Designing a minibinder for GDP-mannose mannosyl hydrolase

This site on bacterial GDP-mannose mannosyl hydrolase mixes hydrophobic side chains with charged and polar groups, spread over helix, strand and loop. The chemical problem for an 83-residue minibinder is to fit that uneven surface while compensating the polar groups it strips of water.

Target sequence: MAVVTGVGVIIVNPQGEILLGKRCGRHAPFWSIPGGHLDAGETFEQCAQREIAEETGLLIDAPRFVGVSNNLQTWRAEGKHTVSVCLQVAHPGGQAELKEPDKCAEWRWCSPEHLPEPHFEASRTAIRLWLSGQAYLPNA

Starting binder sequence: SLMTKEELFEKVSKVYKKSPKEAYKILLKYAKKNAKATDDPFEKVRLSVVQRMLKRAVKNPNTEYAFEMLFKIAMIGSEAVSQ

Folding the sequences together gives this model.
């Protein structure tokens, strides 16, 4: 099994809320920041721009690095091992669309201190990195 | 004069042992100061969230976040602090 690199994007509006999606299908009803797998040859920023456009129709610009997470909880629970690169970006304006309705049921602006549940642990870790300003939190 | 983050942590930790509410009031003051001091709009937004968390901790010090974590969150981006 290969370890896969993911990119997660914290999109922040002027009110300090972040964009979260409620998953459909396999991972329903978990909430998570938007993002996806890094394709060969992409920068992290290109991956973020592509995935956000594909999932929401939003056109983000100049996302900035937050940190990385080694997602061992997902490995233990599902046998899937990802490393997530986490980026942040200001909301570009406009409304997030449900461009992939078979993967996401809802987009919601949420206060990062009151996350909707259930929440993906990789997404929770990304938000914690962002709040703490730390680039990495070692696994226990 | 200025003190290091480590010196401030020890000082506020002593306050925390006697009164968690007073320690969180101190952290809230620094979070507000840091928010005004930064020109980075991402940091301003992050610190506005941190201020909300600290206001809640002042009212109810039995928070889900440990004092050490709230201290780190409030003080990130500071190089040295004034007394």
């Amino acid at each position: 099994m290969a370890v896969v690199t993911g990119v997660g994007v914290i999109i922040v509006n002027p009110q300090g809320e972040i964009l979260l999606g409620k998953r459909c299908g396999r991972h329903a009803p978990f909430w998570s920041i938007p993002g996806g797998h890094l394709d060969a040859g992409e920068t992290f920023e290109q991956c973020a721009q592509r995935e956000i456009a594909e999932e929401t129709g939003l056109l983000i610009d100049a996302p900035r690095f937050v940190g990385v997470s080694n997602n061992l909880q997902t490995w233990r629970a599902e046998g899937k091992h990802t490393v997530s690169v986490c980026l942040q970006v200001a909301h570009p304006g406009g409304q997030a669309e449900l461009k992939e309705p078979d993967k996401c049921a809802e987009w919601r602006w949420c206060s990062p201190e009151h996350l909707p549940e259930p929440h993906f642990e990789a997404s929770r870790t990304a938000i914690r990195l962002w709040l703490s300003g730390q680039a990495y939190l070692p696994n226990a | 004069s200025l003190m290091t983050k480590e010196e401030l942590f020890e000082k506020v930790s002593k306050v925390y042992k006697k009164s968690p509410k007073e320690a969180y009031k101190i952290l809230l003051k620094y979070a507000k100061k840091n928010a005004k001091a930064t020109d980075d709009p991402f940091e301003k937004v992050r610190l506005s969230v941190v201020q909300r968390m600290l206001k809640r901790a002042v009212k109810n010090p039995n928070t889900e976040y440990a004092f050490e974590m709230l201290f780190k969150i409030a003080m990130i981006g500071s190089e040295a602090v004034s007394q």

All structures and effects here come from computed predictions and comparisons between them, and none is measured. Each variant is made from the reference, the best design so far, and compared with it. An edit is carried forward only if it improves on that reference.

1. Problem: Is E64D predicted to strengthen the binder's hold on the target? Solution: No, predicted binding stays roughly where it was. Glu64, in a binder loop, only grazes target Glu113, and the shorter aspartate does the same. Keeping the charge at so marginal a contact probably changes little. The starting design remains the reference.

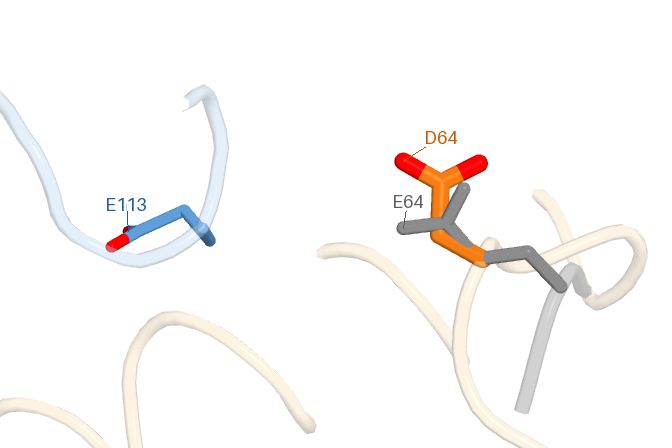
E64D is shown near target Glu113, with the old side chain gray, the new one orange and the target residue blue. Throughout, dashed lines are the polar contacts of just the one model drawn; the text follows the consensus of the predictions, so the two can differ.

2. Problem: Is the V49R variant expected to bind more tightly than the reference? Solution: No, predicted binding is far weaker. Val49, on binder helix 3, rests against target Pro112, whereas the variant cannot be placed reliably. A long, charged side chain plausibly fits poorly where a compact hydrophobic one meets the proline ring.

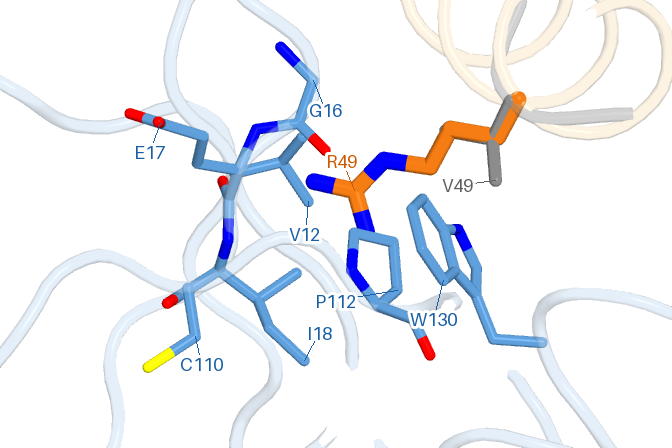
V49R is laid onto the reference pose among target residues including Val12, Gly16, Pro112 and Trp130.

3. Problem: Does I73V make the modelled binder–target association less stable? Solution: Yes, it is predicted to be less stable. Ile73, on binder helix 4, lies against target Leu131 and Ser132. Valine may loosen that fit while offering no new kind of interaction, but the variant's placement is too uncertain to tell. The edit is dropped.

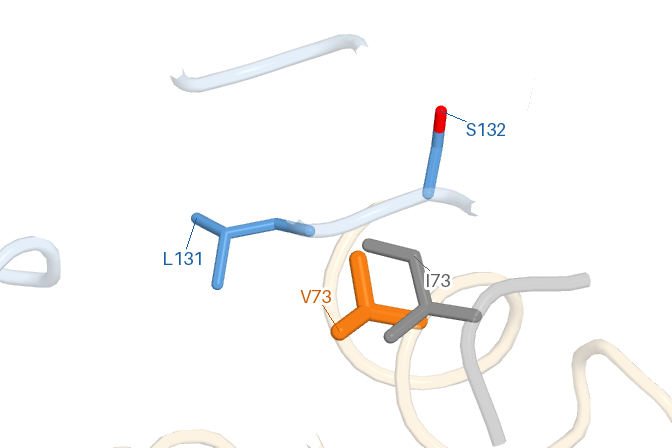
I73V is shown with target Leu131 and Ser132.

4. Problem: Is R46V predicted to strengthen the hold on the target? Solution: No, computed binding gets much weaker. Arg46, on binder helix 3, lies along target Trp130 and Leu131 and hydrogen-bonds to the Leu131 backbone. The variant has no dependable pose, but valine lacks both the reach and the side-chain donor for this arrangement, which likely explains the loss.

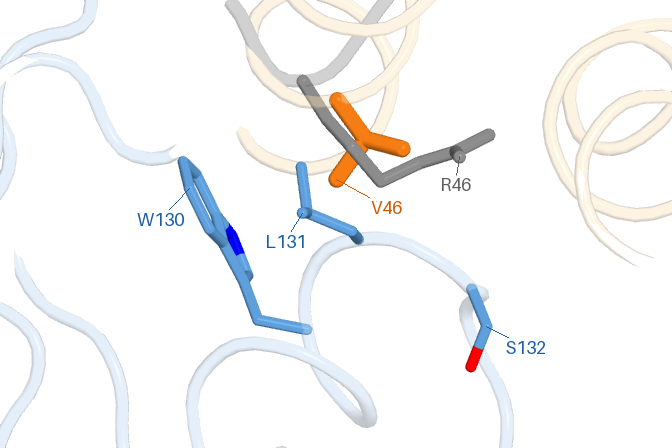
R46V is overlaid on the reference pose beside target Trp130, Leu131 and Ser132.

5. Problem: Is the F42V variant expected to bind more tightly than the reference? Solution: No, predicted binding is weaker. Phe42, on binder helix 3, covers Arg64, Gln88 and Val89 on the target's strands. Valine is probably too small to span the same surface, although where the variant sits is unresolved.

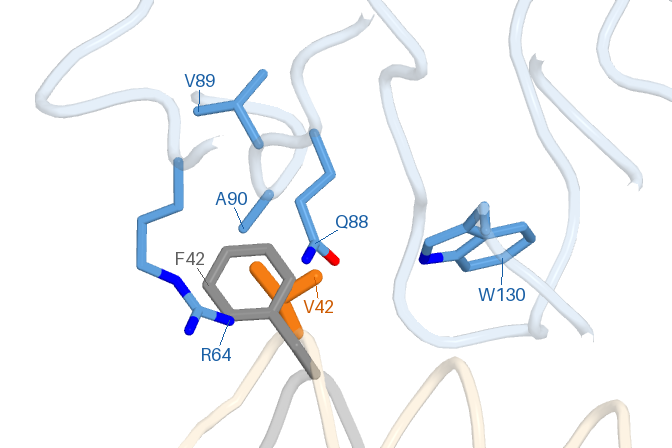
F42V appears with target residues including Arg64, Gln88 and Val89.

6. Problem: Does I76A make the modelled association less stable? Solution: No, it is predicted to become far more stable. Ile76, in a binder loop, presses against target Gly133, while alanine only brushes target Ser132 and Gly133. Lighter contact does not by itself explain so large a gain; perhaps the bulkier side chain hinders the seating of the rest of the binder. I76A enters the reference.

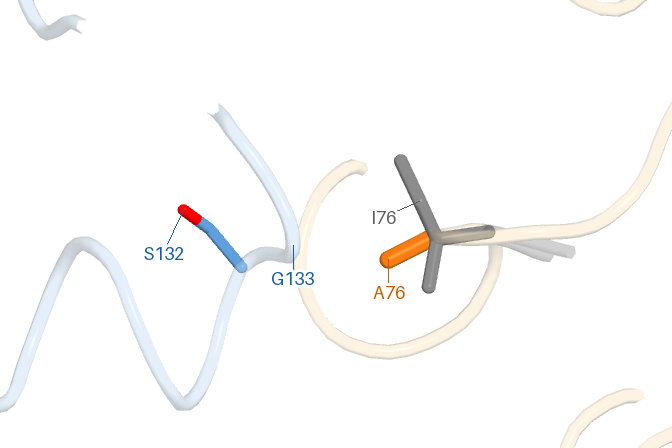
I76A is shown beside target Ser132 and Gly133.

7. Problem: Is K72S predicted to strengthen the binder's grip? Solution: No, computed binding gets weaker. Lys72, on binder helix 4, skims target Ser132 and Gln134. Serine keeps no lasting contact, although binder Met69 now meets target Arg128. Lysine's reach toward this polar edge may help, but such faint contacts leave the cause unclear.

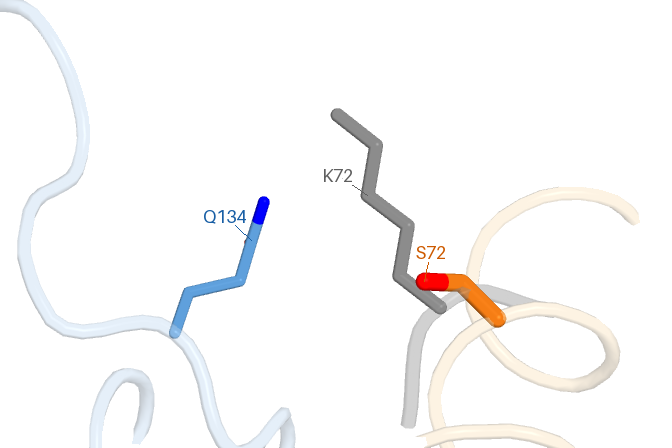
K72S is shown with target Gln134.

8. Problem: Is the R46F variant expected to bind more tightly than the reference? Solution: No, predicted binding is far weaker. Binder Arg46 contacts target Trp130 and Leu131, and no trustworthy pose emerges with phenylalanine. The ring is large but cannot donate arginine's hydrogen bond to the Leu131 backbone, suggesting that bulk alone is insufficient here.

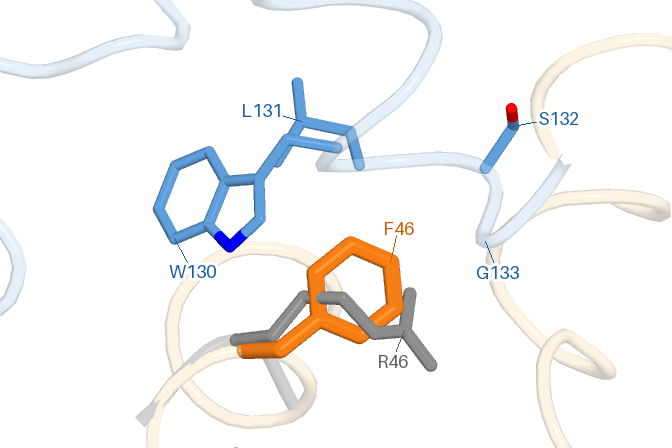
R46F is laid onto the reference pose near target Trp130, Leu131, Ser132 and Gly133.

9. Problem: Does D40G make the modelled association less stable? Solution: Yes, predicted stability falls sharply. Asp40, in a binder loop, forms a salt bridge with target Arg64. Glycine removes the negative charge and makes the backbone more flexible. Either could contribute, and the variant's position is too doubtful to separate them.

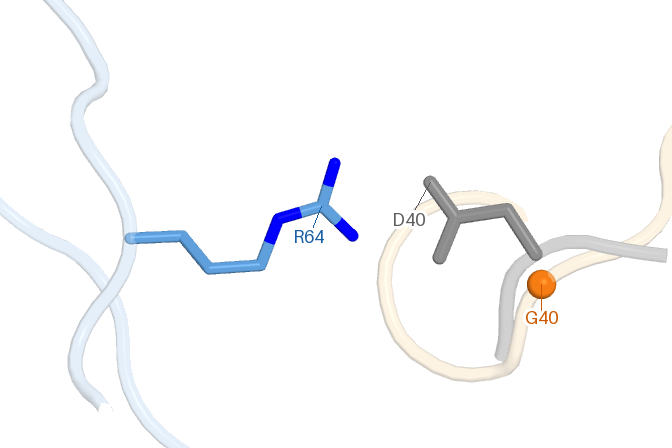
D40G appears beside target Arg64.

10. Problem: Is V49F predicted to strengthen the hold on the target? Solution: No, computed binding gets much weaker. In the current reference, binder Val49 nestles among target Gly16, Pro112 and Leu131. Phenylalanine preserves the hydrophobic character yet yields no reliable complex, which points to a limit on size.

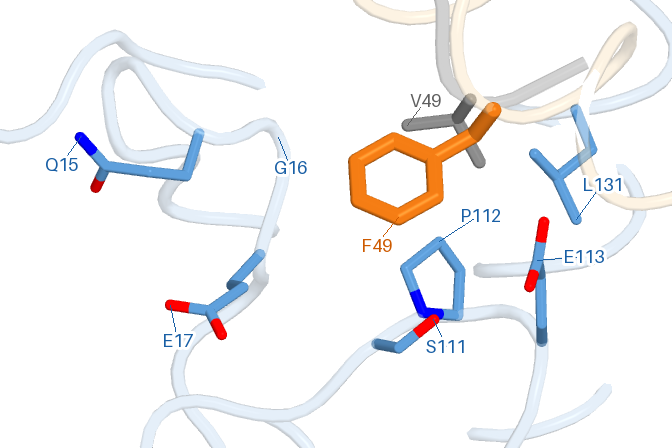
V49F is shown among target residues including Gly16, Pro112 and Leu131.

11. Problem: Is the S48K variant expected to bind more tightly than the reference? Solution: Yes, it is predicted to bind more tightly. Ser48, on binder helix 3, has no persistent partner on the target. Lysine hydrogen-bonds to the backbone of target Pro14 and leans on neighbouring Gln15. Its length apparently brings a donor to a loop that serine cannot reach. S48K joins I76A in the reference.

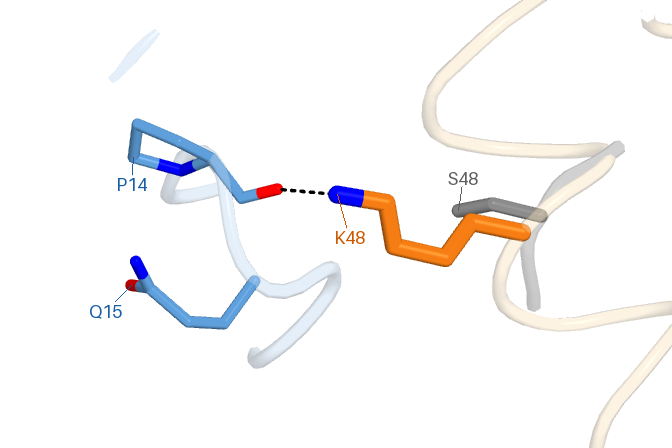
S48K is shown with target Pro14 and Gln15.

12. Problem: Does V49Y make the modelled association less stable? Solution: Yes, it is predicted to be far less stable. The fit of binder Val49 against target Gly16, Pro112 and Leu131 gives way to an uncertain pose. Arginine, phenylalanine and tyrosine differ in polarity but are all much larger than valine, so crowding is the simplest shared explanation.

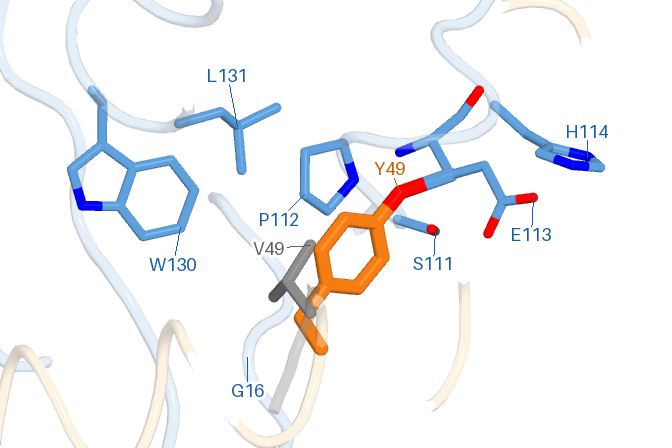
V49Y appears among target residues including Gly16, Pro112, Trp130 and Leu131.

13. Problem: Is Y65K predicted to strengthen the binder's grip? Solution: No, computed binding gets weaker. Tyr65, in a binder loop, rests against target Arg128, while lysine finds no consistent contact. An aromatic ring can pair favourably with arginine's flat, positive end, whereas another positive charge is likely to be repelled.

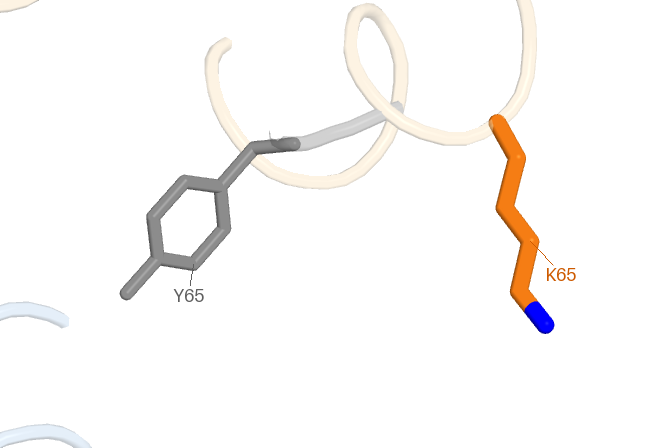
Y65K is shown with the old binder laid onto the new pose and no target residue near enough to draw.

14. Problem: Is the R52Y variant expected to bind more tightly than the reference? Solution: No, predicted binding is far weaker. Arg52, on binder helix 3, hydrogen-bonds to the backbone of target Gln15 and Gly16 and lies against target Glu113 in a salt bridge. Tyrosine merely grazes Glu113. Binder Lys48, Val49 and Tyr65 also lose their packing against target Gln15, Leu131 and Arg128, respectively. Tyr65 instead meets target Leu131 and hydrogen-bonds to the backbone of target Pro112, which seems poor compensation for arginine's polar network.

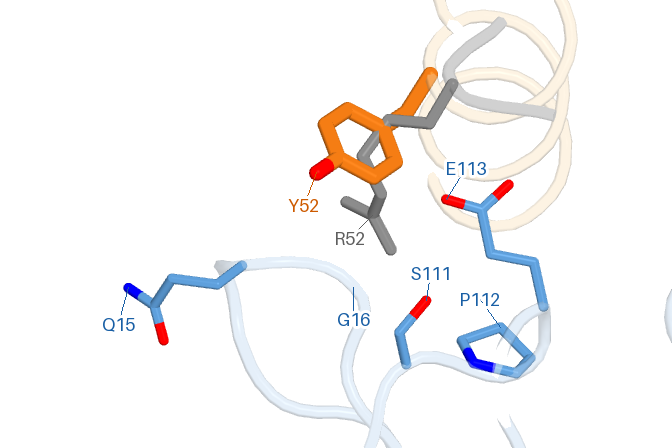
R52Y is shown with target residues including Gln15, Gly16 and Glu113.

15. Problem: Does R46G make the modelled association less stable? Solution: Yes, predicted stability drops greatly. Glycine removes the binder side chain that lies along target Trp130 and bonds to the backbone of target Leu131, and the variant has no well-defined placement. Together with valine and phenylalanine, it suggests that this position needs both reach and a hydrogen-bond donor.

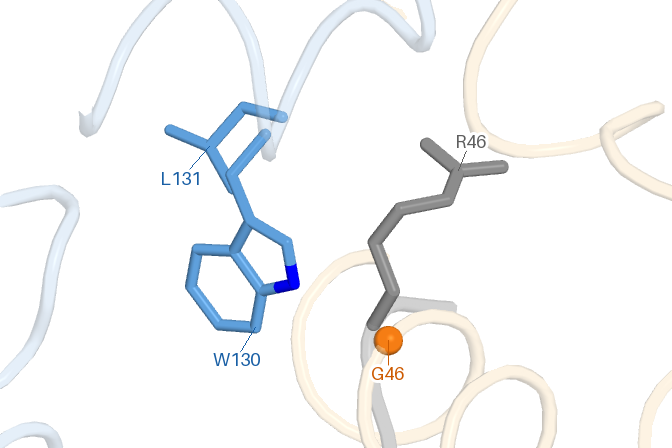
R46G appears beside target Trp130 and Leu131.

16. Problem: Is I73S predicted to strengthen the hold on the target? Solution: Yes, it strengthens computed binding. Binder Ile73 sits against target Leu131 and Ser132, whereas serine hydrogen-bonds to the Leu131 backbone. Binder Met69 gains contact with target Arg128 and Ser132, while binder Lys48 loses its packing against target Gln15 and binder Arg52 its bond to target Gly16. The hydroxyl may explain why serine helps where valine does not, though those edits are made on different references. I73S is carried forward.

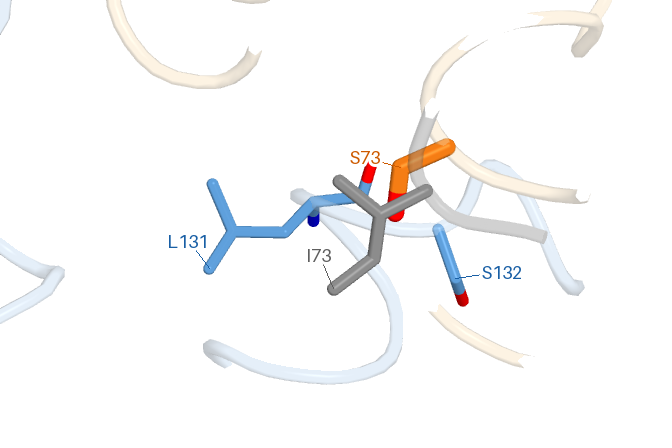
I73S is shown with target Leu131 and Ser132.

The best design is S48K+I73S+I76A. It is predicted to bind far better than the starting design, and its interface is modelled with confidence.

Final binder sequence: SLMTKEELFEKVSKVYKKSPKEAYKILLKYAKKNAKATDDPFEKVRLKVVQRMLKRAVKNPNTEYAFEMLFKSAMAGSEAVSQ

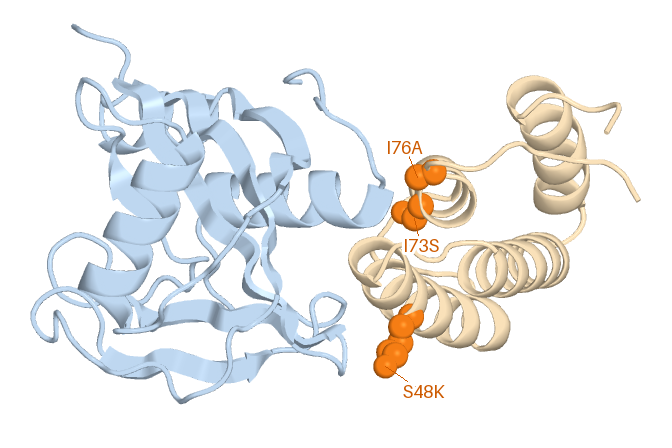
The whole final complex shows the target in pale blue, the binder in pale orange and the S48K+I73S+I76A side chains as orange spheres.

For this target, the predictions favour an interface centred on binder helix 3. Arginine suits position 46, where it lies along target Trp130 and bonds to the backbone of target Leu131, and position 52, where it links target Glu113 to the backbone of target Gln15. Position 49 favours compact, hydrophobic valine, position 42 a broad aromatic ring, and position 48 a long donor such as lysine that reaches the backbone of target Pro14.

Around that helix, the predictions favour an acid at binder position 40 opposite target Arg64, tyrosine at 65 against target Arg128, lysine at 72 near target Gln134, a small hydrogen-bonding side chain at 73 and a small residue at 76. They argue against large side chains at 49, replacing the arginines at 46 or 52, removing the acid at 40, shrinking 42 or 72, valine at 73, and a positive charge at 65.